User: What chemical problem does a site mixing charged side chains, greasy patches and exposed backbone pose for an antibody? The target is an Immunity protein 35 domain-containing protein from Leptospira weilii.

Target sequence: MDLIAATEVAKQFIARQNTHDLALNGIPLEHGHVFSFNYNSAKYLSTNKFSDMLVGHGPCLIDKSTEEVIEYGSAFSVEHAVQDYCLKMGYIKTNPT

Starting Fv, numbered sequentially along each chain: VH: EVQLQQSGADLVKPGASVKLSCTASGFTITDYPMHWVKQRPEQGLEWIGRINPITGSTKYDPKFQGKATITTDTSSNTAYLQLSSLTSEDTAVYYCASKPINRNDSKQYWGQGTSVTVSS VL: DIQMTQSPASLSASVGETVTITCRASGNIGIAVAWYQQKQGKSPQLLVYSASNLADGVPSRFSGSGSGTQYSLKINSLQPEDFGSYYCQHNKDGFMTFGGGTKLEIK

Folding the sequences together gives this model.
Amino acid sequence: MDLIAATEVAKQFIARQNTHDLALNGIPLEHGHVFSFNYNSAKYLSTNKFSDMLVGHGPCLIDKSTEEVIEYGSAFSVEHAVQDYCLKMGYIKTNPT
Amino acid sequence: EVQLQQSGADLVKPGASVKLSCTASGFTITDYPMHWVKQRPEQGLEWIGRINPITGSTKYDPKFQGKATITTDTSSNTAYLQLSSLTSEDTAVYYCASKPINRNDSKQYWGQGTSVTVSS
Amino acid sequence: DIQMTQSPASLSASVGETVTITCRASGNIGIAVAWYQQKQGKSPQLLVYSASNLADGVPSRFSGSGSGTQYSLKINSLQPEDFGSYYCQHNKDGFMTFGGGTKLEIK
Repeated sequence: MDLIAATEVAKQFIARQNTHDLALNGIPLEHGHVFSFNYNSAKYLSTNKFSDMLVGHGPCLIDKSTEEVIEYGSAFSVEHAVQDYCLKMGYIKTNPT
Repeated sequence: EVQLQQSGADLVKPGASVKLSCTASGFTITDYPMHWVKQRPEQGLEWIGRINPITGSTKYDPKFQGKATITTDTSSNTAYLQLSSLTSEDTAVYYCASKPINRNDSKQYWGQGTSVTVSS
Repeated sequence: DIQMTQSPASLSASVGETVTITCRASGNIGIAVAWYQQKQGKSPQLLVYSASNLADGVPSRFSGSGSGTQYSLKINSLQPEDFGSYYCQHNKDGFMTFGGGTKLEIK
């Protein structure tokens, strides 16, 4: 899966949400086995007004091999979500420290 | 409410081809990758491959490369499995499946299966 | 490709007994393991995902465990409706690889 395919998958994911005019916050970022993306309301992304911000969601990942979207909660940074998913899928090994 | 409806049973001759269908209702096939699974009589489950209807990207188990072709028609909300050069080894039930686990929903959707019988 | 070796191939047990089915992966798949039940003439049904999470509506007498390369499905207090076939499955690297299956027969 390349960046163009990942962007199409991310756009379809936000389009099928049963709420509002959503947009990607930038382009998806590659992290080896996965891409990450974020989204918000198109209004917030244009205005930067806190009152327009959609809250309660975290980063989303796309597995490059399965092509599935994985949603993470707002408590996760992009880096934590990537690490958690890749450990759980066995893409990386547990660090015993 | 959510359903994968598969085409009816087929009786076919060796050397022919067959095209099986799997139509989604209650969701759009671009929501999730679609998988196909084979089960010969009294045998285990064998994964054939999957398609992402968004990208058209396919992945197959090596033993089905050249045997199976997975396609979609998004306008009819339908996935297809084509099997070529049929032999008695292709006599099986074929399932389609979709996996929407990522939305805090542990449900998977499976079609009812399509029986294909290859008879000489 | 990572293979799943499932054991036993068949198992006979009485109602009320506890049974355990195992799968071994040929390489690290983390917790990317699911377990399925299939009753005769029906489609497979998801029991466990992510090695240990019960799917909706699955009785609590079912439990999954394991990580890395070793996984188990345990059925406590076996019921008559539990007979059928069971499969482990991984989805690492975009494959959907099944174990060979276990046929559970109730005495």

Reply: Polar groups that give up water need new partners, while nonpolar surfaces need a close fit. Every structure and binding effect here is computed, not measured in a laboratory.

User: Before I order heavy-chain N52K, does it hurt binding?

Reply: Yes, predicted binding suffers greatly. Asn52 in CDR-H2 hydrogen-bonds to and packs against target Glu67. Lysine offers a complementary charge, but the variant cannot be placed reliably. Perhaps it is too long for this spot.

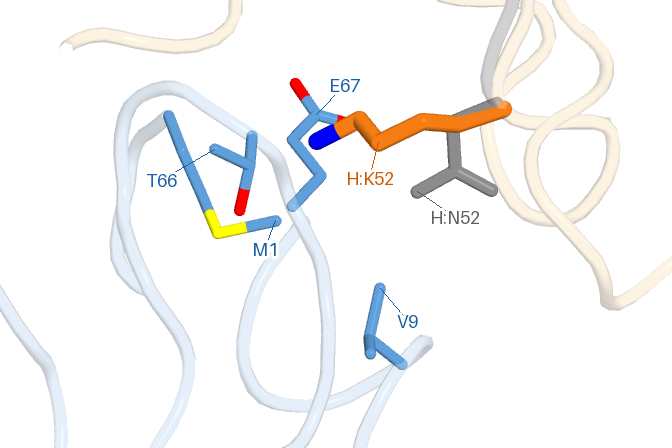
Heavy-chain N52K overlaid on the earlier pose near target Glu67, with the old side chain gray, the new orange and target residues blue. Dashes in these pictures mark polar contacts in a single prediction; the description keeps to bonds found in a majority of the models.

User: What is the expected outcome of light-chain I29Q with G94S?

Reply: Probably much weaker binding. Ile29 in CDR-L1 grazes target Lys88, Met89 and Gly90, while Gly94 in CDR-L3 skims Ser65 and Thr66. No dependable pose emerges afterward, and either mutation could be responsible.

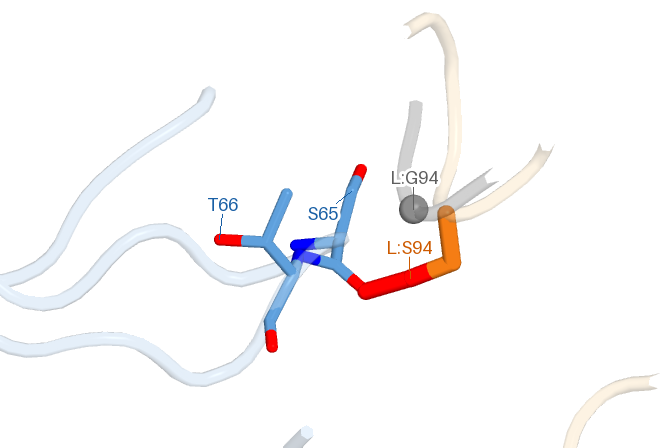
Light-chain G94S beside target Ser65 and Thr66.

User: After heavy-chain I54G, does the antibody bind more or less avidly?

Reply: Less avidly, the prediction says. Ile54 rests on the target helix at Glu8, Val9 and Gln12, a surface glycine hardly reaches. Heavy-chain Thr55 also loses its hydrogen bond to target Glu67. New packing between heavy-chain Ile101 and target Val69 apparently cannot compensate.

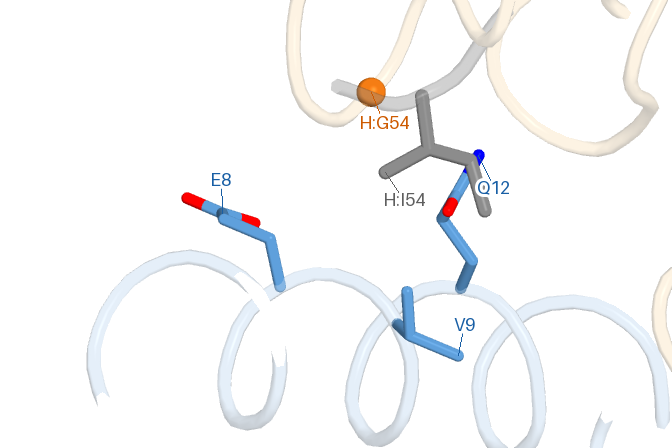
Heavy-chain I54G with target Glu8, Val9 and Gln12.

User: How does light-chain I31V look?

Reply: Promising: predicted binding improves, making this the new baseline. Both residues pack against target Lys88 and share a backbone hydrogen bond with it, so the contacts leave the gain unexplained.

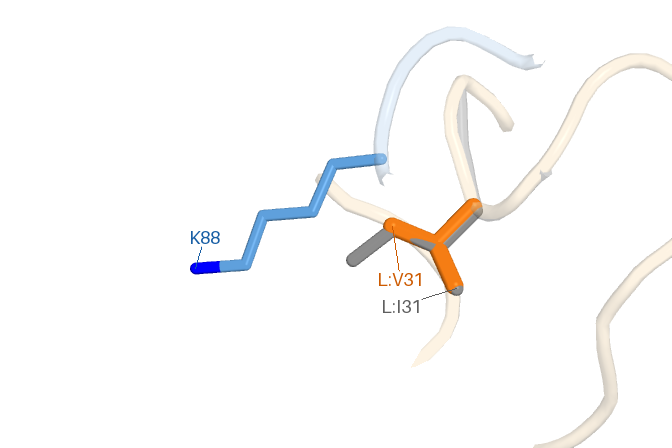
Light-chain I31V next to target Lys88.

User: If heavy-chain D31N and N102F were made, would binding suffer?

Reply: No, it is predicted to improve, and both join the baseline. Asn31 in CDR-H1 keeps the aspartate's packing and backbone hydrogen bond with target Arg16. In CDR-H3, Asn102 only brushes target Glu71, whereas Phe102 lies against Tyr85, Lys88 and Met89. Burying the ring plausibly helps, though neither mutation is assessed alone.

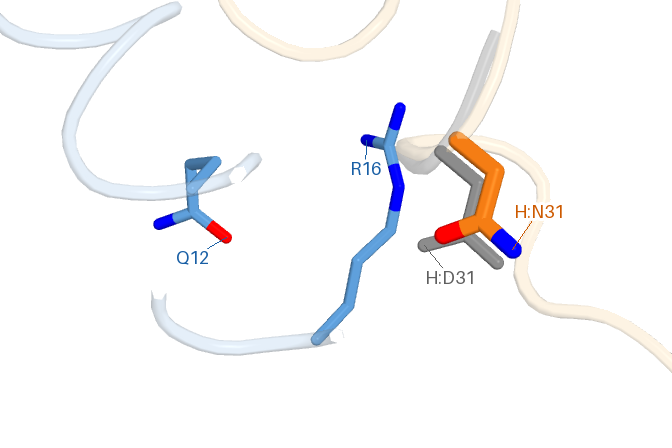
Heavy-chain D31N with target Gln12 and Arg16.

User: Before light-chain K92Y goes on my order sheet, is it harmful?

Reply: Yes, modelled binding suffers. Tyrosine keeps the packing on target Gly90 and Tyr91 and adds Met89, but forfeits lysine's hydrogen bond to the Gly90 backbone. Light-chain Ala32 also loses a backbone bond to target Lys88, although light-chain Asp93 gains a hydrogen bond to target Ser65. The ring may fit this loop less well.

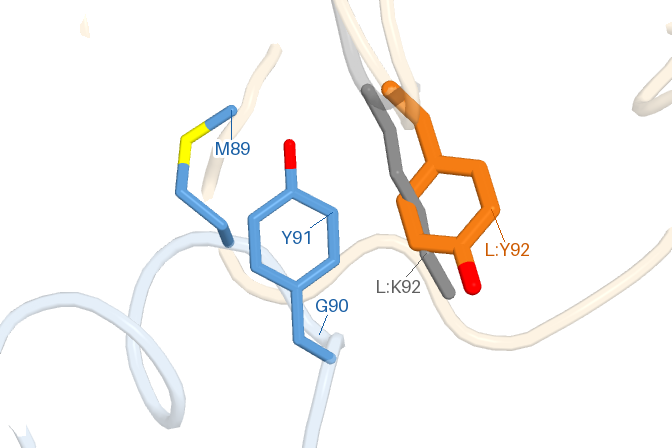
Light-chain K92Y with target Met89, Gly90 and Tyr91.

User: What should I expect from light-chain I29V?

Reply: Probably unchanged binding, so the baseline keeps isoleucine. Either residue only grazes target Lys88, Met89 and Gly90, suggesting the missing carbon contributes little.

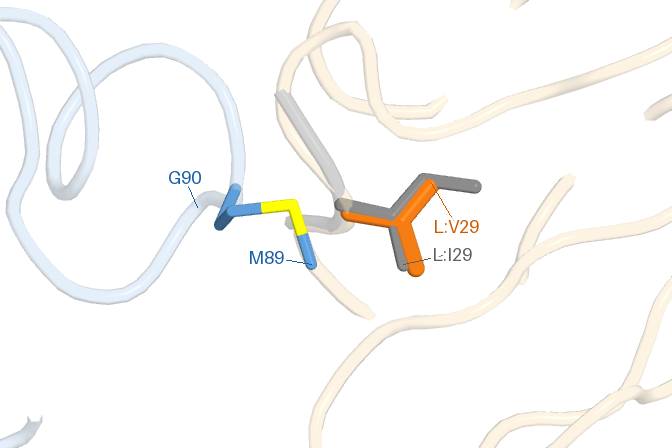
Light-chain I29V near target Met89 and Gly90.

User: Is binding more or less avid after heavy-chain R50N?

Reply: Far less avid, by prediction. Arg50 forms a salt bridge with target Glu67, packs against it and hydrogen-bonds to the Ser65 backbone. Short, neutral asparagine makes no lasting contact, and heavy-chain Thr55 lets go of Glu67 too. Both reach and charge seem to matter.

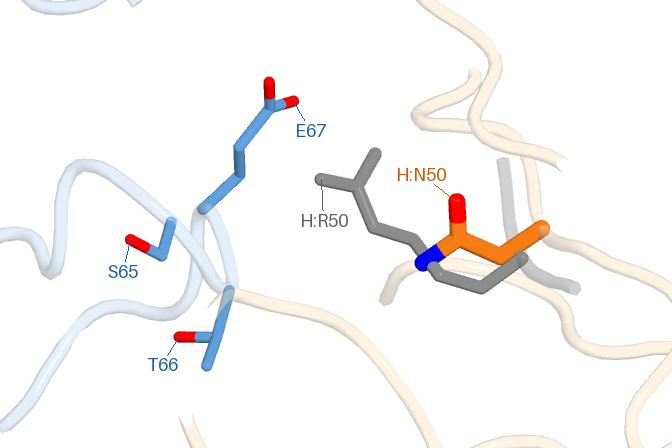
Heavy-chain R50N with target Ser65, Thr66 and Glu67.

User: How does heavy-chain I54V with P100V look?

Reply: Poor; computed binding deteriorates. Val54 still covers target Glu8, Val9 and Gln12, but Val100 loses proline's packing on target Glu68. That loss, a looser CDR-H3 or the smaller side chain at 54 could each contribute.

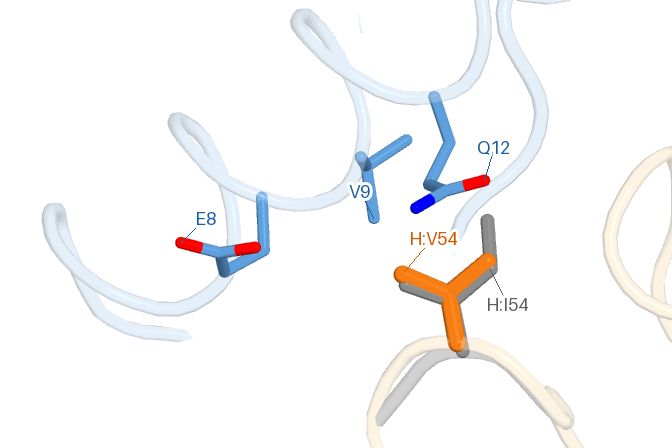
Heavy-chain I54V with target Glu8, Val9 and Gln12.

User: Would binding suffer with light-chain G94Q?

Reply: Yes, severely in the prediction. Glutamine packs on target Ser65 and hydrogen-bonds to its backbone, where glycine scarcely makes contact, so the contacts do not explain the drop. The earlier serine variant also fares badly, suggesting CDR-L3 needs glycine's small size or backbone freedom.

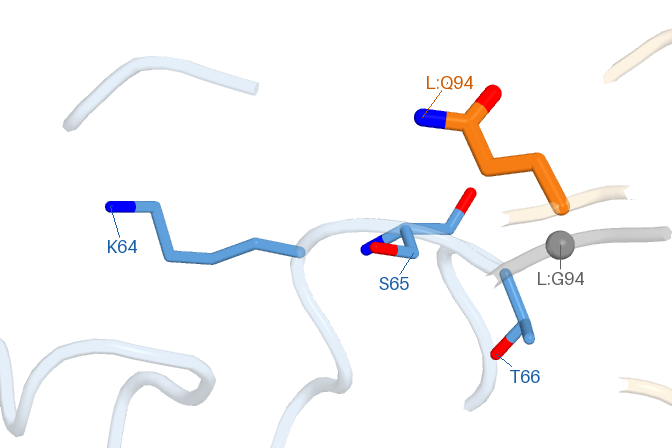
Light-chain G94Q with target Lys64, Ser65 and Thr66.

User: Before I order light-chain K92R, does it hurt?

Reply: Yes, predicted binding weakens. Arginine retains the charge, the hydrogen bond to target Gly90 and the packing on Tyr91, but no longer packs on Gly90. Together with tyrosine's result, this suggests lysine's slender shape matters.

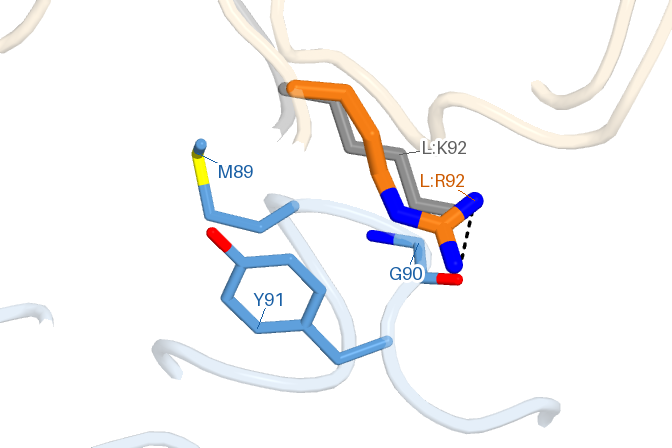
Light-chain K92R with target Met89, Gly90 and Tyr91.

User: What is the expected outcome of heavy-chain P33L?

Reply: Probably improved binding, and it enters the baseline. Leucine packs on target Glu68 as proline does, but its surroundings shift. Heavy-chain Asn31 leaves target Arg16 to hydrogen-bond with Gln12, and heavy-chain Arg50 stops packing on target Glu67. In CDR-H3, Phe102 gains packing on target Gln12, and Ile101 forms a backbone hydrogen bond with target Val69. Removing proline's constraint may let the loops settle better.

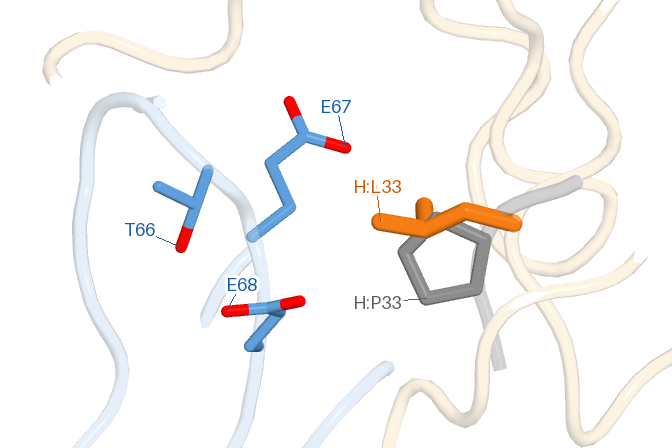
Heavy-chain P33L with target Thr66, Glu67 and Glu68.

User: After heavy-chain N52S with I54Y, is binding more or less avid?

Reply: Much less avid, the model suggests. Ser52 loses asparagine's hydrogen bond to target Glu67. Tyr54 packs on and hydrogen-bonds to target Gln12 but abandons Glu8 and Val9, and heavy-chain Thr55 comes off target Ala5. Serine may be too short, tyrosine too bulky, or both.

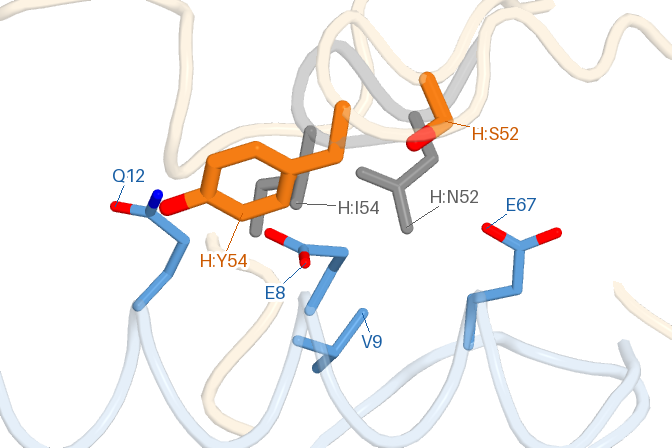
Heavy-chain I54Y and N52S with target Glu8, Val9, Gln12 and Glu67.

User: How does heavy-chain L33I with D105Q look?

Reply: Unremarkable, with predicted binding about level, so neither is kept. Ile33 merely brushes target Glu68, and Gln105 drops aspartate's salt bridge to target Arg16. Heavy-chain Asn31 loses its bond to target Gln12, but heavy-chain Arg50 and Asn52 regain packing on target Glu67, possibly offsetting the losses.

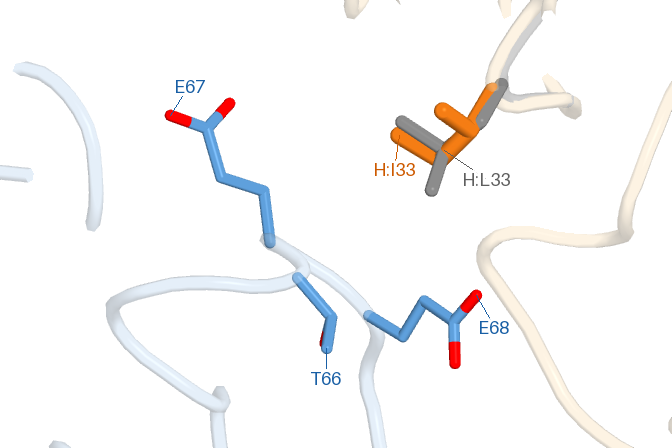
Heavy-chain L33I with target Thr66, Glu67 and Glu68.

User: If heavy-chain D105F were made, would binding suffer?

Reply: No, it is expected to hold steady, and the baseline stands. The salt bridge to target Arg16 again disappears, and phenylalanine finds no stable partner. That ion pair may barely repay the cost of shedding water.

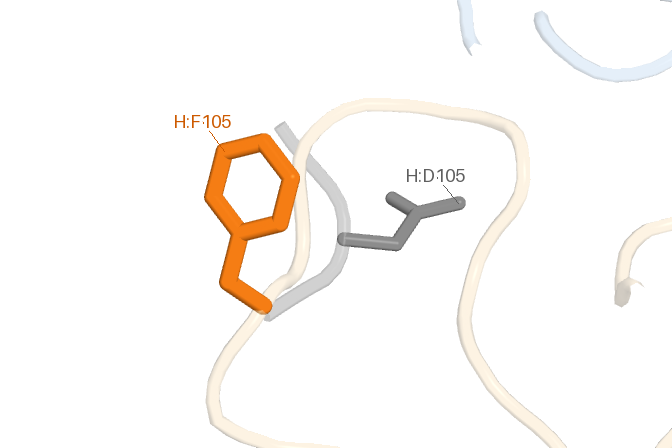
Heavy-chain D105F, with the old binder overlaid on the new pose and no target residue close enough to draw.

User: Before I order heavy-chain I101D, does it hurt binding?

Reply: Yes, predicted binding falls sharply. Ile101's backbone bond to target Val69 disappears, leaving aspartate only glancing contact. Heavy-chain Arg50, Phe102 and Arg103 also lose contacts with target Ser65, Gln12 and Glu68, respectively. The acidic target strand likely repels another carboxylate.

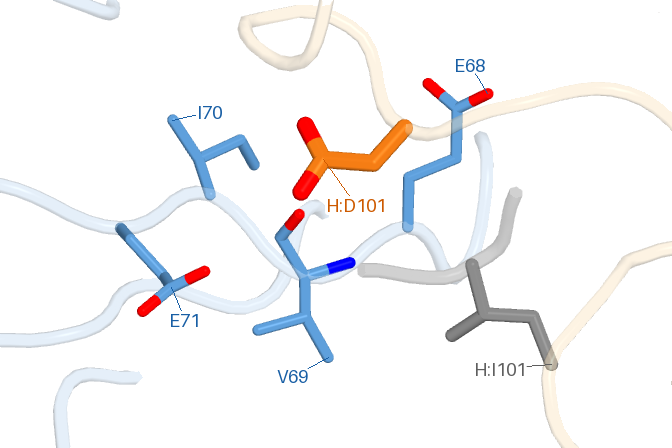
Heavy-chain I101D with target Glu68, Val69, Ile70 and Glu71.

User: Which design comes out best, and what does this target want?

Reply: The best carries light-chain I31V and heavy-chain D31N, N102F and P33L. It has a confidently modelled interface and is predicted to bind far better than the start.

Final sequence: VH: EVQLQQSGADLVKPGASVKLSCTASGFTITNYLMHWVKQRPEQGLEWIGRINPITGSTKYDPKFQGKATITTDTSSNTAYLQLSSLTSEDTAVYYCASKPIFRNDSKQYWGQGTSVTVSS VL: DIQMTQSPASLSASVGETVTITCRASGNIGVAVAWYQQKQGKSPQLLVYSASNLADGVPSRFSGSGSGTQYSLKINSLQPEDFGSYYCQHNKDGFMTFGGGTKLEIK

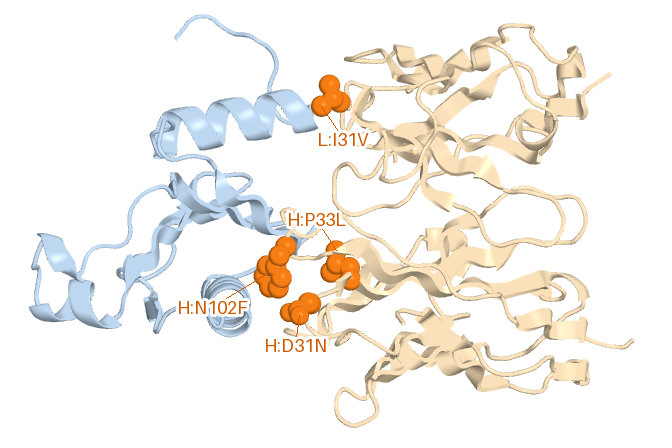
The final complex, with the target pale blue, the binder pale orange and side chains differing from the start as orange spheres.

On the heavy chain, the predictions favor Arg50 and Asn52, alongside Ser57, gripping target Glu67, with aliphatic Ile54 covering the helix and Leu33 against target Glu68. Ile101 and Arg103 pair with the target's Val69 backbone. Aromatic Phe102, introduced together with Asn31, now rests on target Gln12, Phe13, Arg16 and Val69. The salt bridge from heavy-chain Asp105 appears dispensable.

On the light chain, they favor compact Val31 against target Lys88, slender Lys92 at the backbone of target Gly90, and glycine at 94.

They disfavor an acid at heavy-chain 101, lysine at 52, shortening Arg50 or stripping away Ile54's side chain, as well as bulkier residues at light-chain 92 and 94.